Designing a helical minibinder against TusA

A cysteine in a loop, the residue on which TusA proteins carry sulfur, marked the site for this minibinder. The target was TusA from Pseudomonas paraeruginosa, and beside the cysteine lay a helical surface of nonpolar and charged side chains. All structures and binding outcomes described here were computed, and none was measured experimentally.

Target sequence: MTHPVDAILDATGLNCPEPVMMLHNKVRDLAPGGLLKVIATDPSTRRDIPKFCVFLGHELVEQQEEAGTYLYWIRKKAD

Starting binder, 84 residues: SRALEERMLRAGLEAGRRVEEVAREQSPEGEISAEEALRVMDEVFERNGLLRPVDRRRLAAEHEGSSLPFFAFLYFLAQLEAAQ

Computed backbone of the complex, before any changes:
Amino acid sequence: MTHPVDAILDATGLNCPEPVMMLHNKVRDLAPGGLLKVIATDPSTRRDIPKFCVFLGHELVEQQEEAGTYLYWIRKKAD
Amino acid sequence: SRALEERMLRAGLEAGRRVEEVAREQSPEGEISAEEALRVMDEVFERNGLLRPVDRRRLAAEHEGSSLPFFAFLYFLAQLEAAQ
């Protein structure tokens, strides 16, 4: 069950590495523990966004796929 | 600042496109060494007035386990951290 979303990043139509670069900048603006929804269309984000989360210590709370659209819910690490 | 973040993003995207272009020109498989990739991205950041010293050994160690686009992201991240 997702919590209320604190921000949304629309990365539709963009190709890697642009979605993860924008994601990092967006996450910097969140409070610790903030929840970000990401909307993407590049299938490479299925590899890169989970790796981003592991590398930077954020939590990939939920991931969905709907007809060529990929949705990710990311919680910014605490502290 | 917001303006610096936007300049860094644009430079990061430019560096990623440039390193993929160089890799394709140098190798049938589109491969490029860590040092050559770093040199290419350094040139992009320098001409944009954004180049800062980064831990090149640490970045090079991540090259082996990364796609080229993700390696460009790691370079961008290192430059962003150096700007703080």

In the starting model, binder helix 4 lay across the site. Its Pro69 met target Cys16 and Pro17, its Phe70 met target Asp48, Lys51 and Phe52, and its Phe73 sat among target Val20, Met21, His24 and Phe52. Binder Glu62 and Leu74 rested on target Phe55. From helix 1, binder Leu9 and Leu13 covered target Met21, while binder Glu5 formed a salt bridge with target Arg28. Each variant was made from, and compared with, the best binder so far, called the reference.

The P69Y/F70Q/Q84Y variant was predicted to impair binding severely. It could not be placed reliably on the target, so its new contacts were unknown. Trading the ring of binder Phe70 for an amide may have cost packing, and tyrosine may have crowded the target's cysteine loop, but neither effect was separated from the mutation at the chain's end.

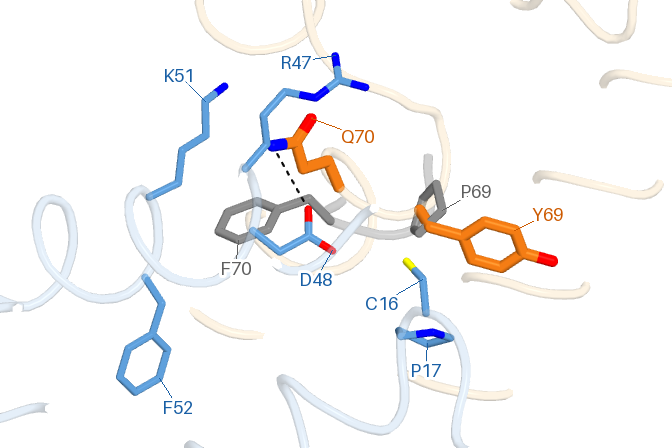
F70Q and P69Y are shown with target Cys16, Pro17, Asp48, Lys51 and Phe52, with old side chains gray, new ones orange and target residues blue. The close-ups each come from a single predicted structure, whose polar contacts are dashed; the description keeps to bonds found in a majority of the models.

L9V alone was predicted to destabilize the complex greatly. Binder Leu9 had reached from helix 1 to target Met21, and with valine no dependable pose emerged. Valine is shorter, branches close to the backbone and suits helices less well, so either reach or helix stability may have suffered.

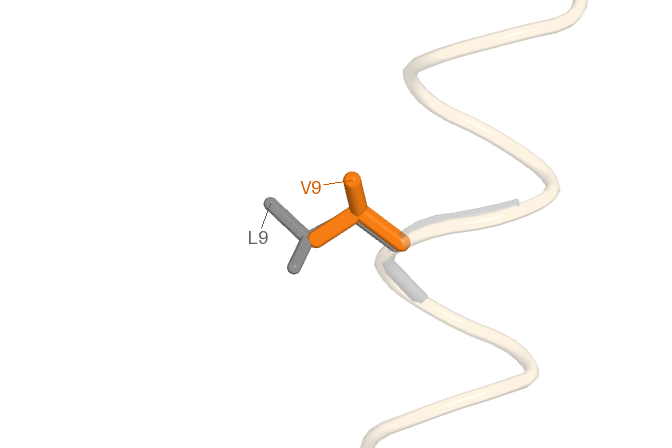
L9V is shown with the old binder laid onto the new pose.

A large loss of binding was also predicted for A72D/F73M/Q84W, whose placement was uncertain. Methionine removed the aromatic ring of binder Phe73 from a largely nonpolar patch, and aspartate put a charge where binder Ala72 had grazed target Met21. Either could have been costly, and a part for the terminal tryptophan could not be excluded.

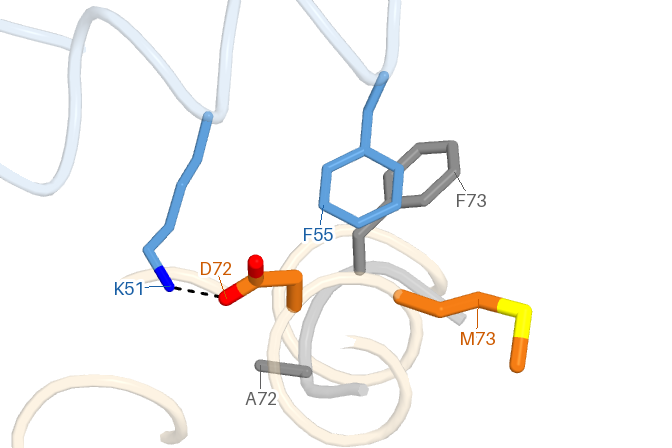
F73M and A72D are shown with target Lys51 and Phe55, the old binder overlaid on the new pose.

G12I/S66Q/Q84Y was predicted to impair binding sharply. The original residues had only brushed target Met21, Lys51 and Arg28, respectively. Every replacement was larger, which made crowding plausible, but there was no trustworthy model in which to check it.

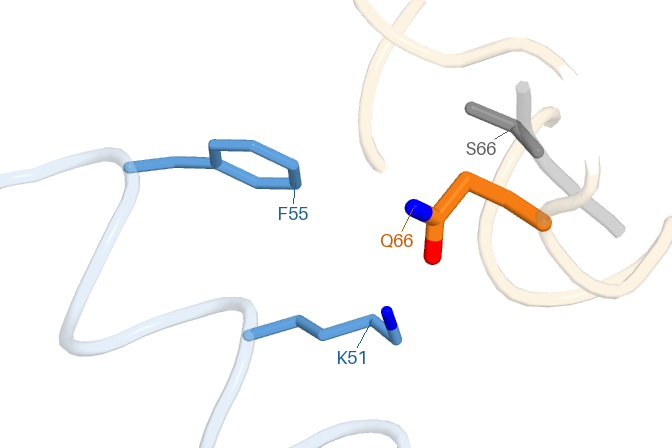
S66Q is shown with target Lys51 and Phe55.

E6R/M41L/P69Q was predicted to improve binding greatly, and it became the reference. Binder positions 6 and 41 had no lasting target contact before or after, and Gln69 touched the cysteine loop more lightly than proline had. The binder shifted, gaining hydrogen bonds from its Glu5 to target His24 and from its Arg58 to the backbone of target Phe55, although its Arg2 approached the like charge of target Arg28. It lost the packing of its Leu13 on target Glu18 and its Phe76 on target Met21, as well as a backbone hydrogen bond between its Gly65 and target Lys51. The new seating may have explained the gain, but no single mutation could be credited.

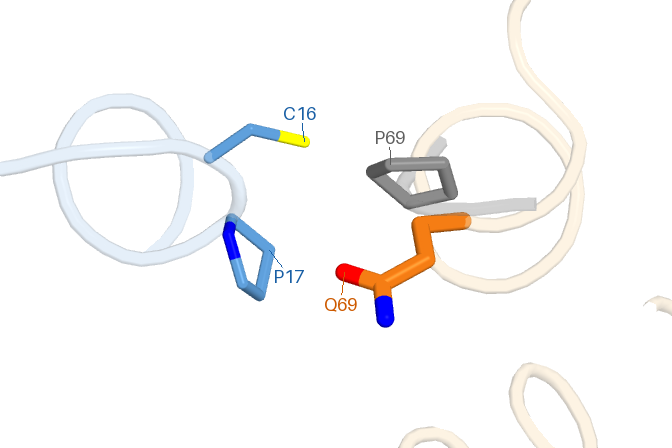
P69Q is shown beside target Cys16 and Pro17.

With L59W/G65E, the complex was predicted to be strongly destabilized and had no reliable geometry. In the reference, binder Leu59 lay against target Phe55, and binder Gly65 made a backbone hydrogen bond to target Arg47. Tryptophan may have been too bulky, or the loop may have needed the backbone freedom of glycine.

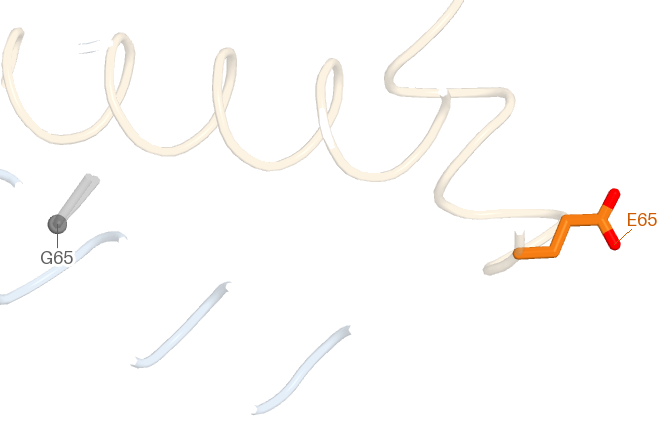
G65E is shown with the old binder superimposed on the new pose.

R56K left predicted binding essentially unchanged and was not kept. Neither side chain at this helix 3 position held a contact with the target, and the exchange preserved the positive charge.

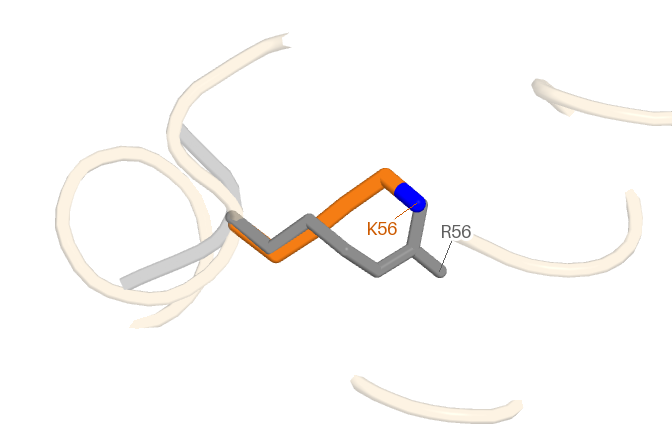
R56K is shown with no target residue near enough to draw.

E62D was predicted to impair binding. In the reference, binder Glu62 formed a salt bridge with target Lys51 and leaned on target Phe55, whereas Asp62 made only a backbone hydrogen bond to the lysine. Being one methylene shorter, it probably lacked the reach for those side-chain contacts. Binder Phe70 also left target Phe52, and new contacts from binder Glu5, Ser66 and Gln69 did not make up the difference.

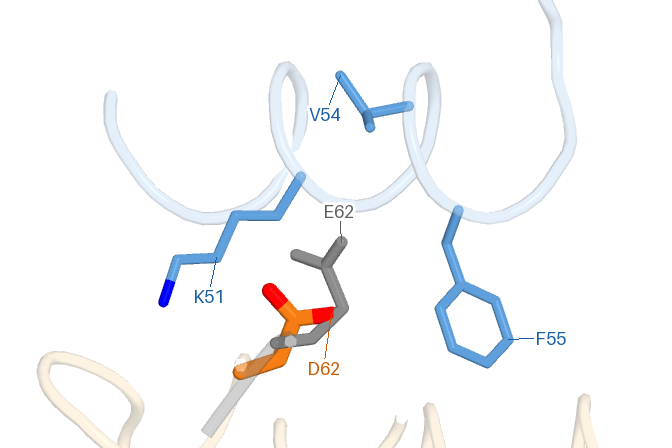
E62D is shown with target Lys51, Val54 and Phe55.

The single mutation E64Y was predicted to destabilize the complex severely, leaving no credible pose. Binder Glu64, in the loop before helix 4, had made a backbone hydrogen bond to target Lys51. Tyrosine could in principle make the same bond, so that contact alone did not explain the loss.

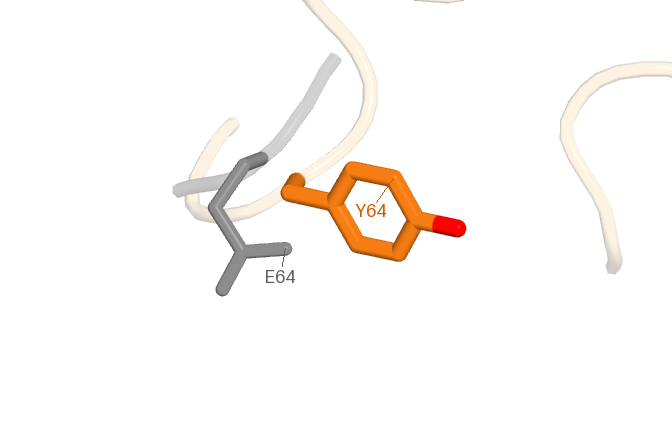
E64Y is shown in close-up on the binder.

For R2K/E62F/E64P, the prediction was greatly impaired binding. The binder took a different pose, with its Phe62 on target Pro17 and Met21 and with neither its Lys2 nor its Pro64 in sustained contact. The bonds from binder positions 62 and 64 to target Lys51 were gone. Proline restricts the backbone and may have reshaped the loop, although it was not tested alone.

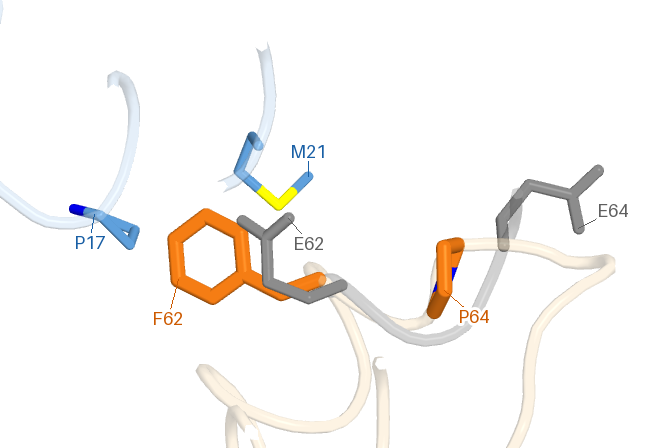
E62F and E64P are shown with target Pro17 and Met21, the old binder laid onto the new pose.

R58V/E62W/Q69L was likewise predicted to destabilize the complex greatly. In its altered pose, binder Trp62 lay on target Pro17 and Met21, while binder Leu69 lay on target Phe55 and Leu56. Valine kept neither the hydrogen bond nor the packing that binder Arg58 had made with target Phe55. Losing that anchor while adding nonpolar groups may have favored another orientation.

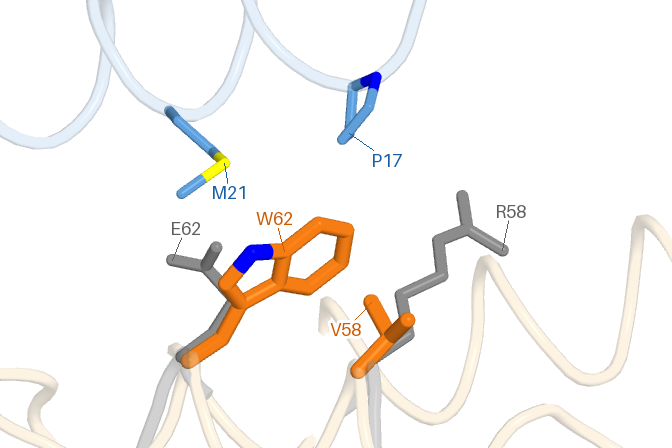
E62W and R58V are shown with target Pro17 and Met21, the old binder overlaid on the new pose.

Q69M was predicted to stabilize the complex and was carried forward. Where glutamine had only skimmed target Cys16 and Pro17, binder Met69 packed against both. A flexible, nonpolar side chain plausibly matched the cysteine and the proline ring better than an amide did.

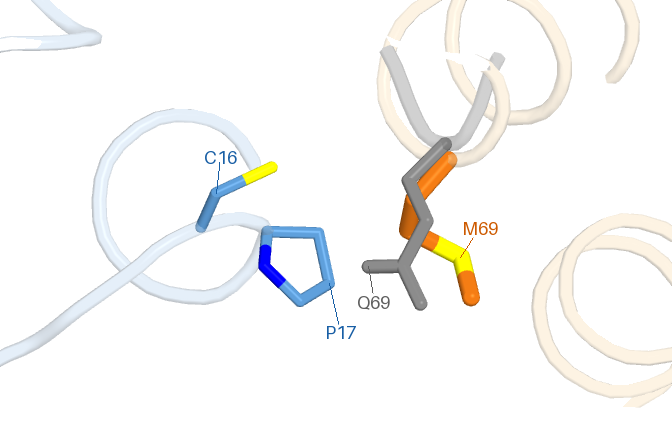
Q69M is shown beside target Cys16 and Pro17.

V19A/E62F was predicted to improve binding slightly, and both mutations entered the reference. Binder position 19 had no steady target contact in either form. Binder Phe62 gave up the salt bridge but packed against target Lys51, Val54 and Phe55, and binder Ser66 gained a hydrogen bond to that lysine. The broader nonpolar contact may have just outweighed the lost charge pair, although V19A could have contributed. The earlier loss with R2K/E62F/E64P had therefore been a poor guide to phenylalanine itself.

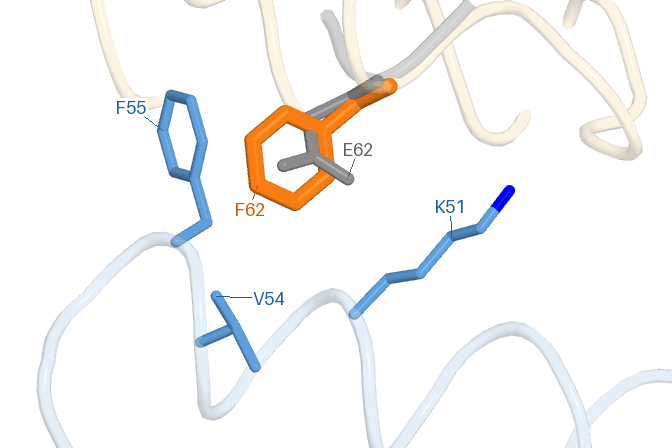
E62F is shown with target Lys51, Val54 and Phe55.

R2Y/L59Y/L74Y was predicted to impair binding severely, and its position on the target was unresolved. Both binder leucines had rested on target Phe55, where larger rings bearing hydroxyls may not have fitted. The variant also removed binder Arg2, which by then formed a salt bridge with target Asp29 despite lying near target Arg28.

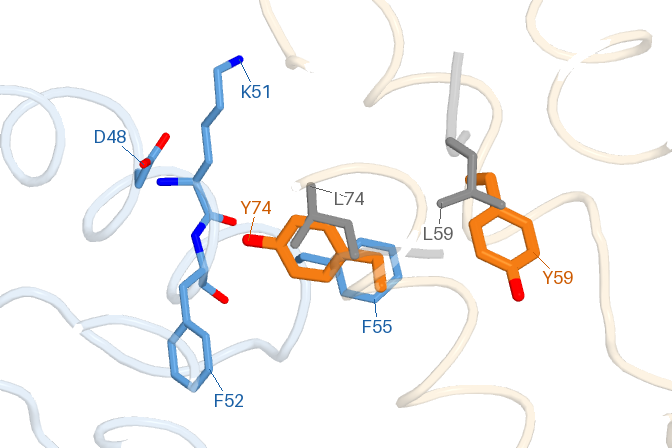
L74Y and L59Y are shown with target Asp48, Lys51, Phe52 and Phe55.

L80A made no appreciable difference to predicted stability, and leucine was retained. Binder Leu80, late in helix 4, had only grazed target His24, so alanine apparently gave up little by losing that contact.

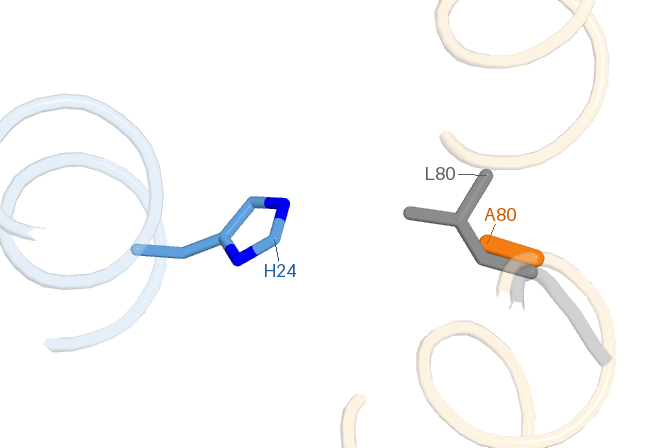
L80A is shown with target His24.

The reversion M69Q left predicted binding about the same, and methionine stayed in the reference. Packing against target Cys16 and Pro17 fell back to a light touch, so the contacts did not explain why the earlier gain was not undone. The benefit of methionine may have depended on the rest of the binder, which now carried V19A/E62F.

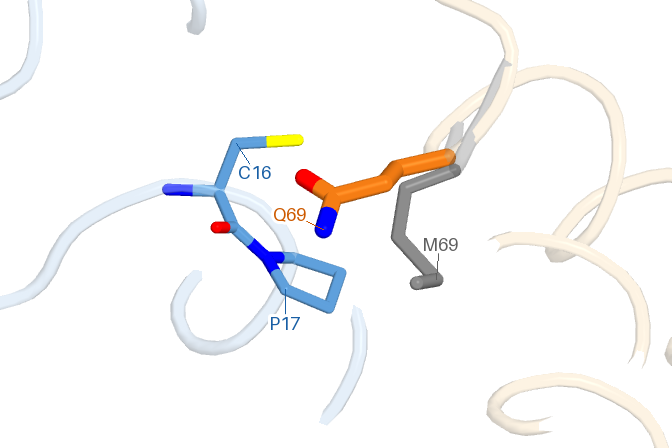
M69Q is shown beside target Cys16 and Pro17.

Strong destabilization was predicted for R58W/S67W/L74M, which yielded no dependable model. Binder Arg58 and Leu74 had both engaged target Phe55, and binder Ser67 had lightly touched target Cys16 and Arg47. Loss of the arginine's hydrogen bond, crowding by the tryptophans and altered packing by methionine were all possible causes.

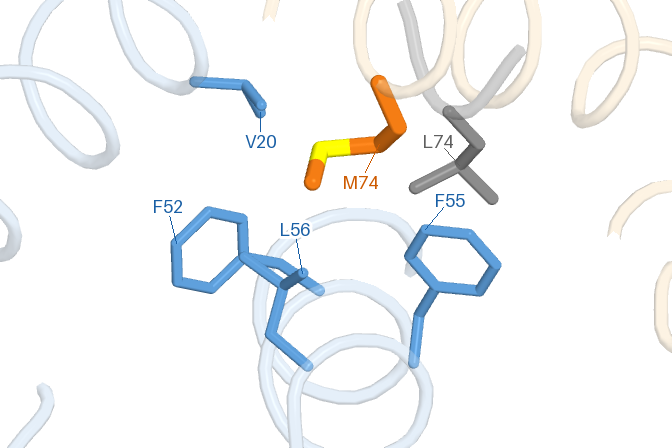
L74M is shown with target Val20, Phe52, Phe55 and Leu56.

S66Q was predicted to impair binding slightly. The hydrogen bond from binder Ser66 to target Lys51 gave way to glancing contacts with target Arg47 and Lys51, and binder Phe62 no longer packed on the lysine. The short serine may have held that side chain where the ring could meet it.

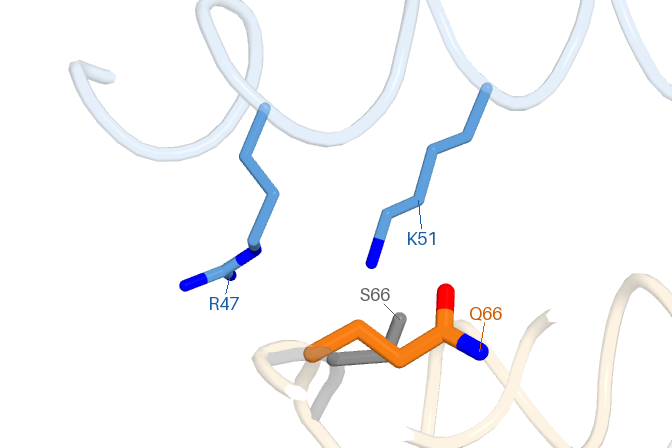
S66Q is shown with target Arg47 and Lys51.

The best design overall carried E6R/V19A/M41L/E62F/P69M. Together these mutations were predicted to improve binding greatly over the start, and the interface was modelled with confidence.

Final binder: SRALERRMLRAGLEAGRRAEEVAREQSPEGEISAEEALRVLDEVFERNGLLRPVDRRRLAAFHEGSSLMFFAFLYFLAQLEAAQ

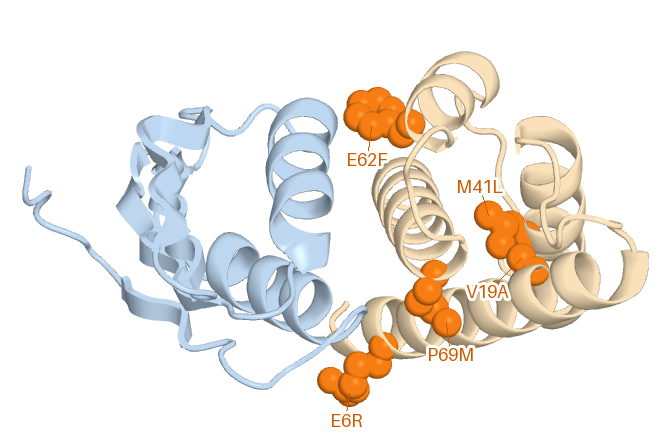
The final complex is shown with the target pale blue, the binder pale orange and the side chains that differ from the start as orange spheres.

The predictions favored a binder with a nonpolar core on helix 4. Its Phe70, Phe73, Leu74 and Leu77 covered the target surface around Val20, Met21, His24, Phe52 and Phe55, although none of them was mutated alone. Binder Leu9 and Leu13 flanked target Met21, with leucine strongly preferred to valine at position 9. Binder Arg58, Leu59 and Phe62 surrounded target Phe55, and position 62 seemed to need the reach of phenylalanine or glutamate. Against the cysteine loop, methionine at binder position 69 was as good as glutamine or better.

Around this core, the favored models kept polar contacts from binder Arg2 and Glu5 to target Asp29, His24 and Arg28, and from the binder's Glu64, Gly65 and Ser66 to target Arg47 and Lys51. Binder positions 56 and 80 tolerated the mutations tried. The predictions argued against shortening binder residues 9 or 62 and against larger side chains in the loop before helix 4. Less directly, through variants with several mutations, they also argued against removing the core's aromatic rings or enlarging the leucines beside target Phe55.